# A nanobody on the surface of SPARC

The nanobody covers a surface of SPARC where several helices meet loops and a little strand, with aromatic and aliphatic side chains lying among polar and charged ones. All structures and binding outcomes here are computed predictions, not measurements.

Target sequence: MCKLKFKCFSCLFLATDPCLNHHCKKGKVCEVDESNTPMCVCQDPSTCPRTEGEFEHVCGTDNKTYDTSCHFFATKCTLEGTKKGHKLHLDYIGPCKYIEPCVDSELNEFPLRMRDWLKNVLVTLYERDEENNLLTEKQKLRVKKIYESEKRLQAGEHSLDLLAHDFQKNYNMYIFPVHWQFGQLDQHPADGYLTHTELSPLRAPLIPMEHCTTRFFEECDSDQDKYIALEEWATCFGIKDQDVDKDLII

Starting nanobody: AVQLQASGGGFVQPGGSLRLSCAASGFTSILSSMNWFRQAPGKEREFVSEIYDFYNITYYADSVKGRFTISRDNSKNTVYLQMNSLRAEDTATYYCAKSELDYGEFENKTYWGQGTQVTVSS

Each mutant is compared with the reference, the best design so far. Numbering runs sequentially along each chain, without an antibody scheme.

## The helical face and neighbouring loops

Which is predicted to bind more tightly, the I30T/Y103E mutant or the reference?

Result: The reference, by far. Its CDR1 Ile30 rests against target Val121, Leu125 and Trp180, while CDR3 Tyr103 hydrogen-bonds to target Gln181 and touches Gln184, Leu185 and Pro201. The mutant cannot be placed reliably, but both replacements plausibly sacrifice hydrophobic packing.

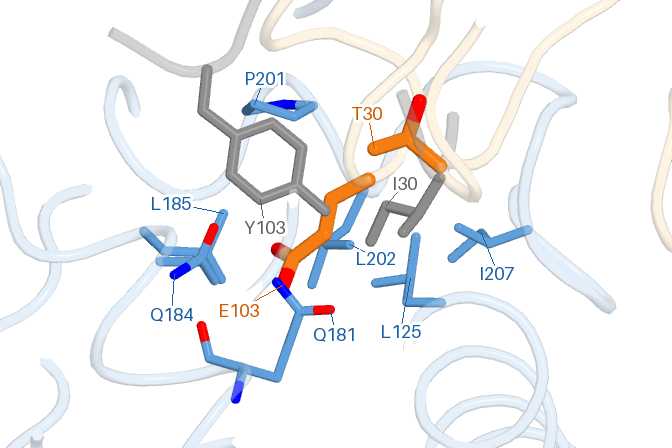
Y103E and I30T overlaid on the reference pose near target Gln181 and Leu125, with old side chains gray, new ones orange and target residues blue. Each close-up shows one of several predicted models, with close polar atoms joined by dashes; the description keeps to bonds found in a majority of the models.

Is Y52E/Y103R/F106I neutral for binding?

Result: No, it is predicted to be very detrimental. In the reference, CDR2 Tyr52 covers target Pro205 and Leu206, and CDR3 Phe106 occupies a pocket lined by target Phe73, Leu90 and His188. Three rings disappear together, and without a dependable model none can be singled out.

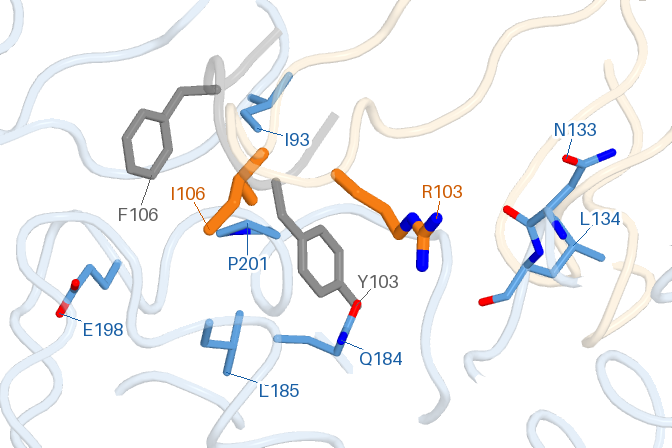
Y103R and F106I overlaid on the reference pose near target Ile93, Leu185 and Pro201.

If only improved binders are worth keeping, does L31R/S33P qualify?

Result: It doesn't; predicted binding falls steeply. Binder Leu31 lies against target Trp117, Leu206 and Ile207, while binder Ser33 only grazes that leucine. The mutant's placement is uncertain; charge may suit this greasy patch poorly, or proline may distort CDR1.

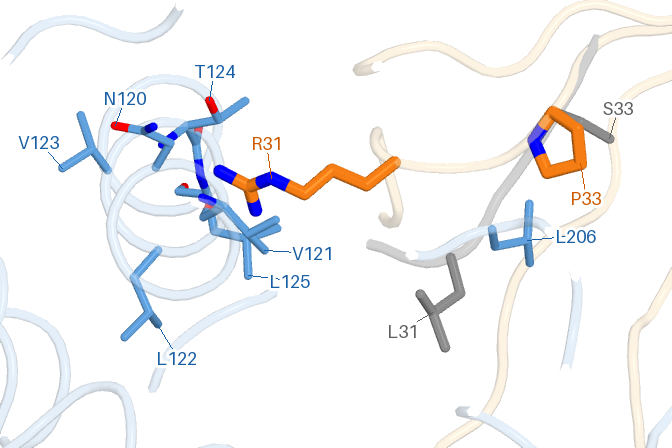
L31R and S33P overlaid on the reference pose near target Val121, Leu125 and Leu206.

## The Phe73 pocket and the CDR2 contacts

What does L31Y/F106S do to the strength of the complex?

Result: Nothing notable is predicted, so the reference stays. Binder Ser106 merely brushes the pocket that phenylalanine fills. Binder Tyr31 keeps contact with target Leu206 and Ile207 and hydrogen-bonds to target Gln181, while binder Tyr103 loses that bond. New backbone bonds from binder Phe27 and Phe54 may help offset the emptier pocket.

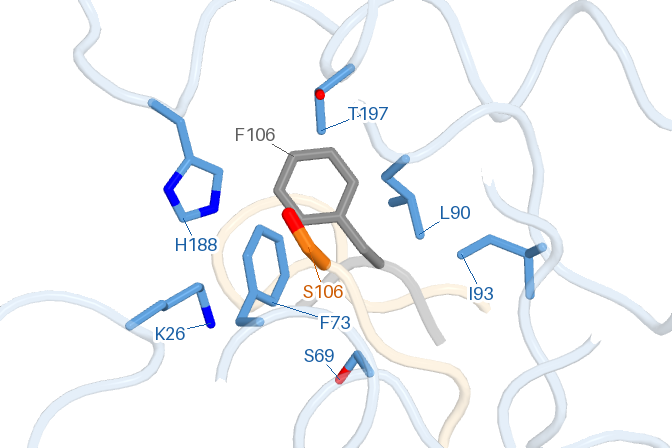
F106S among target Phe73, Leu90 and His188.

Which is expected to hold SPARC more tightly, F54V/F106P or the reference?

Result: The reference, by a wide margin. Its Phe54 contacts target Val121 and Thr124, and its Phe106 backbone hydrogen-bonds to target Ser69. No trustworthy pose emerges for the mutant. Valine is smaller, and proline lacks a backbone NH and could bend CDR3.

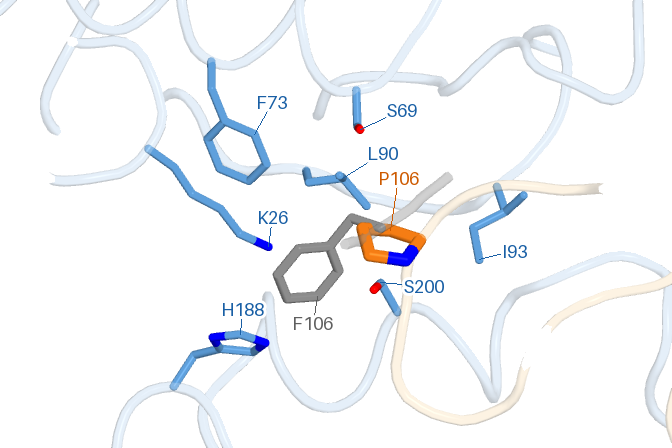
F106P beside target Ser69, Phe73 and Leu90.

Is F54V/E107R a neutral change?

Result: No, it is predicted to be beneficial, and both replacements carry forward. Binder Val54 meets target Trp117, Asn120 and Val121. Where binder Glu107 makes little contact, Arg107 forms a salt bridge with target Glu56, a plausible but unisolated source of the gain. Valine's presence here also casts suspicion on the previous mutant's proline.

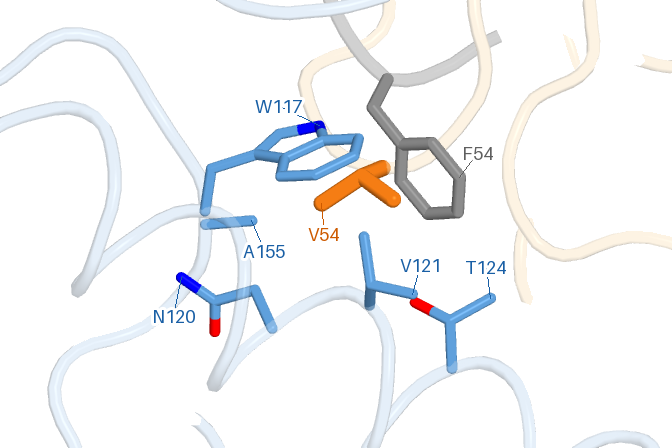
F54V beside target Trp117, Asn120 and Val121.

Does S99Y/E105S/F106Q qualify as an improvement?

Result: It doesn't; computed binding goes down. Binder Tyr99 reaches target Ile93 and Leu206, but Ser105 gives up glutamate's salt bridge to target Lys26. Binder Gln106 trades broad pocket packing for a hydrogen bond to target Ser200. The losses apparently outweigh the gains.

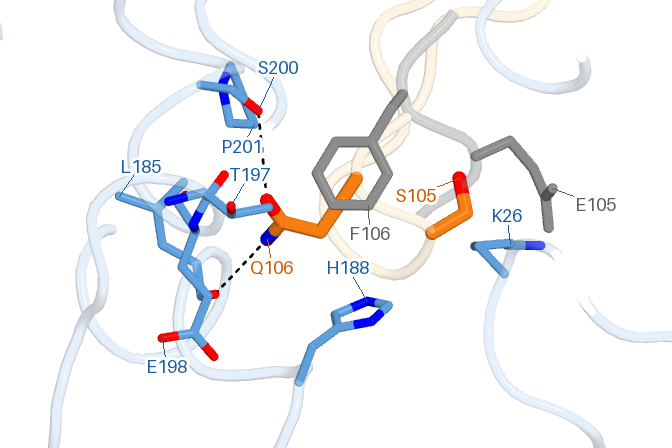
F106Q and E105S near target Lys26, His188 and Ser200.

How does S99V/F106N affect the strength of the complex?

Result: It is predicted to weaken it. Binder Val99 settles against target Phe55, which serine hardly reaches. Binder Asn106 hydrogen-bonds to target Lys26, Thr197 and Ser200 but loses most of the ring's packing, and binder Glu105 loses its salt bridge. Polar bonds may not repay the cost of shedding water here.

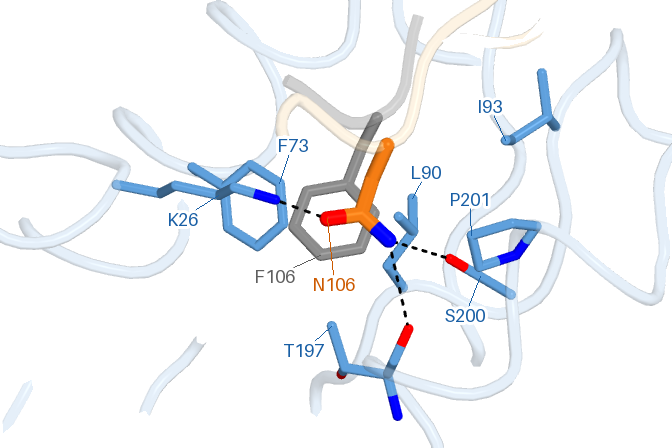
F106N among target Lys26, Thr197 and Ser200.

Compare V54F/I57R/F106Y with the reference: which has the tighter predicted binding?

Result: The mutant, which becomes the reference. Binder Ile57 has no lasting contact, whereas Arg57 pairs with target Glu210 and hydrogen-bonds to the target backbone at Pro205 and Ile207. The restored Phe54 keeps valine's partners, and Tyr106 fills the pocket without the bond to target Ser69. Arginine's contacts offer a likely explanation, though no mutant tests it alone.

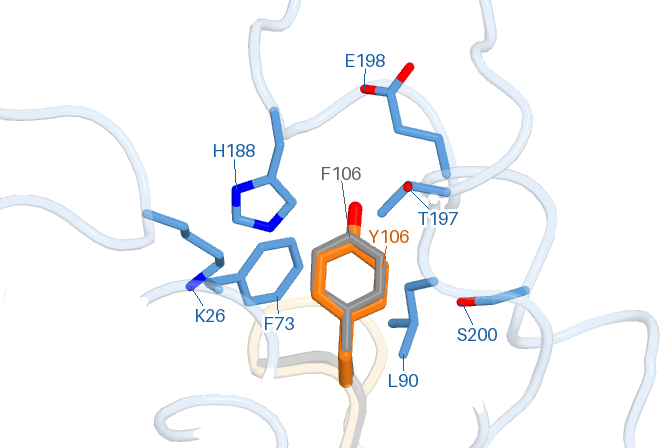
F106Y among target Phe73, Leu90 and His188.

## CDR3 and its flanking contacts

Is Y103H/Y106S neutral as far as binding goes?

Result: No, the predicted loss is large. Binder Tyr103 bonds to target Gln181 and leans on its helix, while Tyr106 fills the pocket. The mutant yields no reliable pose. Since Ser106 is tolerated alongside L31Y, the trouble may be His103 or the loss of both tyrosines together.

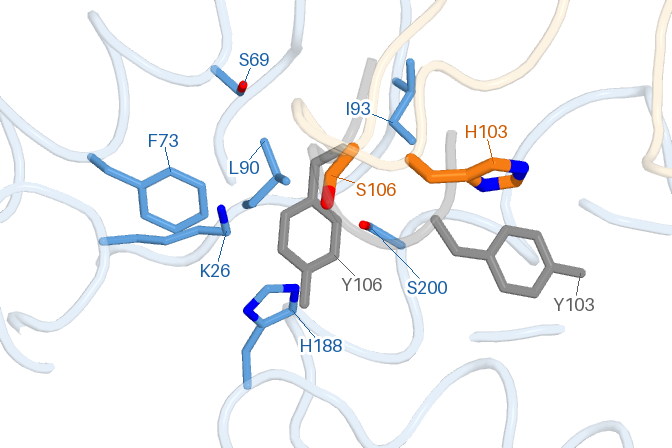
Y106S and Y103H overlaid on the reference pose near target Phe73, Leu90 and His188.

With stronger binding as the requirement, does S99I/Y106L qualify?

Result: It qualifies; predicted binding rises, and both replacements join the reference. Binder Ile99 turns a glancing touch of target Phe55 into packing. Binder Leu106 still contacts target Phe73, Leu90 and His188 and regains the backbone bond to target Ser69. The pocket apparently does not require a ring.

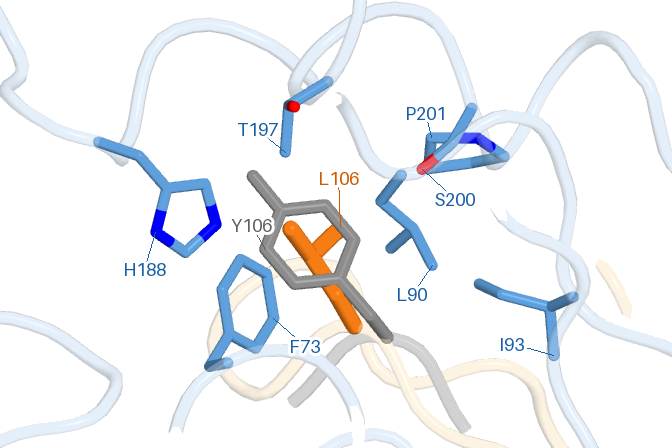
Y106L among target Phe73, Leu90 and Pro201.

What does S32D/E105K/R107H do to the complex?

Result: It greatly weakens modelled binding. Binder His107 loses arginine's salt bridge to target Glu56. Binder positions 32 and 105 make only faint contact before and after, but nearby Leu31 slips off target Pro201 and Leu206. Either loss could contribute.

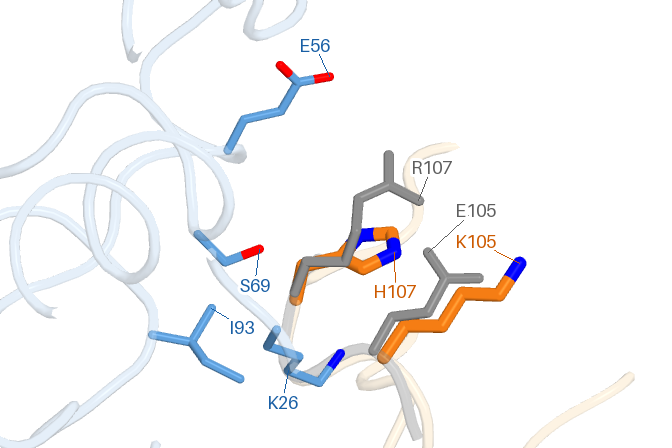
E105K and R107H near target Lys26 and Glu56.

Which should bind more tightly, Y55W/E105I/L106D or the reference?

Result: The reference, by a large predicted margin. Its Tyr55 lies along target Leu206, Ile207 and Pro208, its Glu105 is peripheral, and its Leu106 occupies the pocket. Burying aspartate there is probably costly, but the mutant's binding geometry is unresolved, and the bulkier tryptophan could also interfere.

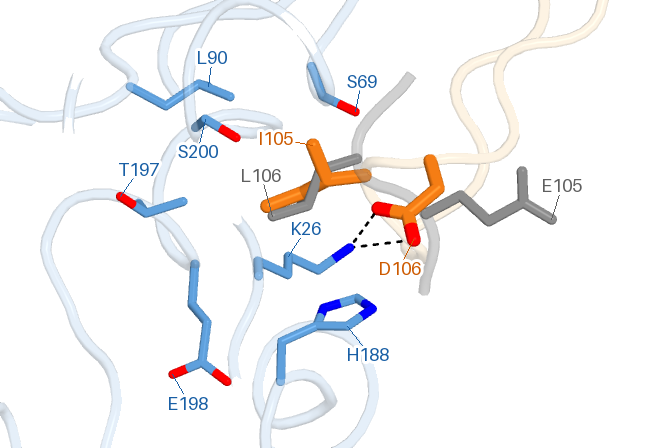
L106D and E105I near target Lys26, Leu90 and Glu198.

Is I30M/L106H a neutral change?

Result: No, it is predicted to be highly detrimental. Binder Met30 keeps isoleucine's partners. Binder His106 stays in the pocket, exchanging target His188 and Pro201 for Thr197, while binder Tyr103 loses a backbone bond to target His188. These modest shifts do not explain so large a drop.

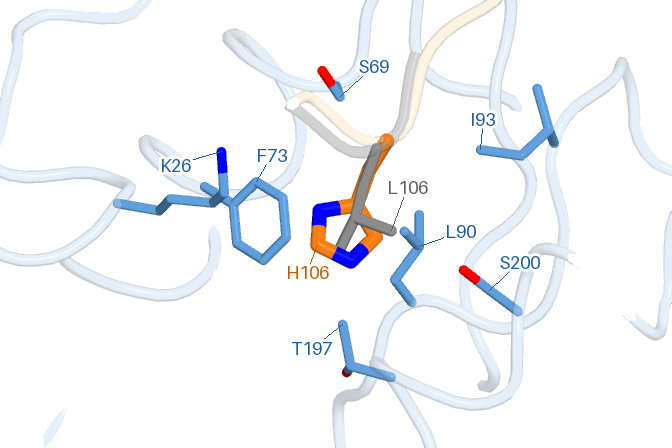
L106H among target Phe73, Leu90 and Thr197.

## The whole interface

The best design is the S99I/Y106L mutant, which differs from the start by I57R, S99I, F106L and E107R. It is predicted to bind far better than the start, with moderate confidence in its modelled interface.

Final nanobody: AVQLQASGGGFVQPGGSLRLSCAASGFTSILSSMNWFRQAPGKEREFVSEIYDFYNRTYYADSVKGRFTISRDNSKNTVYLQMNSLRAEDTATYYCAKIELDYGELRNKTYWGQGTQVTVSS

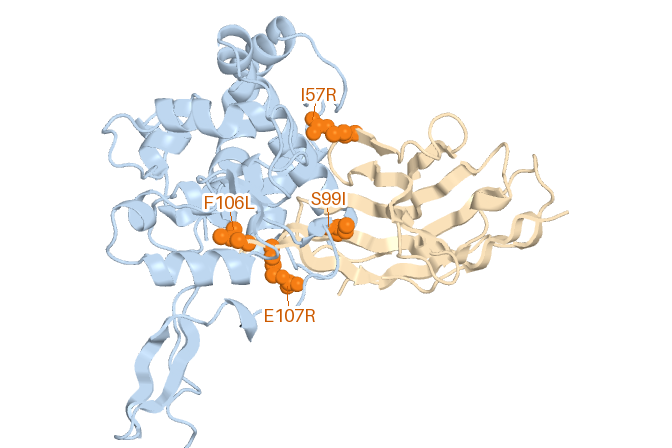
The final complex, with SPARC pale blue, the nanobody pale orange and side chains that differ from the start as orange spheres.

The predictions favor broad hydrophobic coverage. Binder Ile30 and Phe54 cover the target helix around Val121, while binder Leu31, Tyr52, Tyr55 and Leu101 gather around target Leu206. In CDR3, they favor tyrosine at 103, isoleucine at 99 against target Phe55, and leucine, tyrosine or phenylalanine at 106. Binder arginines at 57 and 107 complement target Glu210 and Glu56.

They disfavor charge at binder positions 31, 52 and 103, and no mutant with proline, aspartate, histidine, serine or an amide at 106 improves on its reference. Because every mutant combines replacements, these preferences for individual positions remain inferences.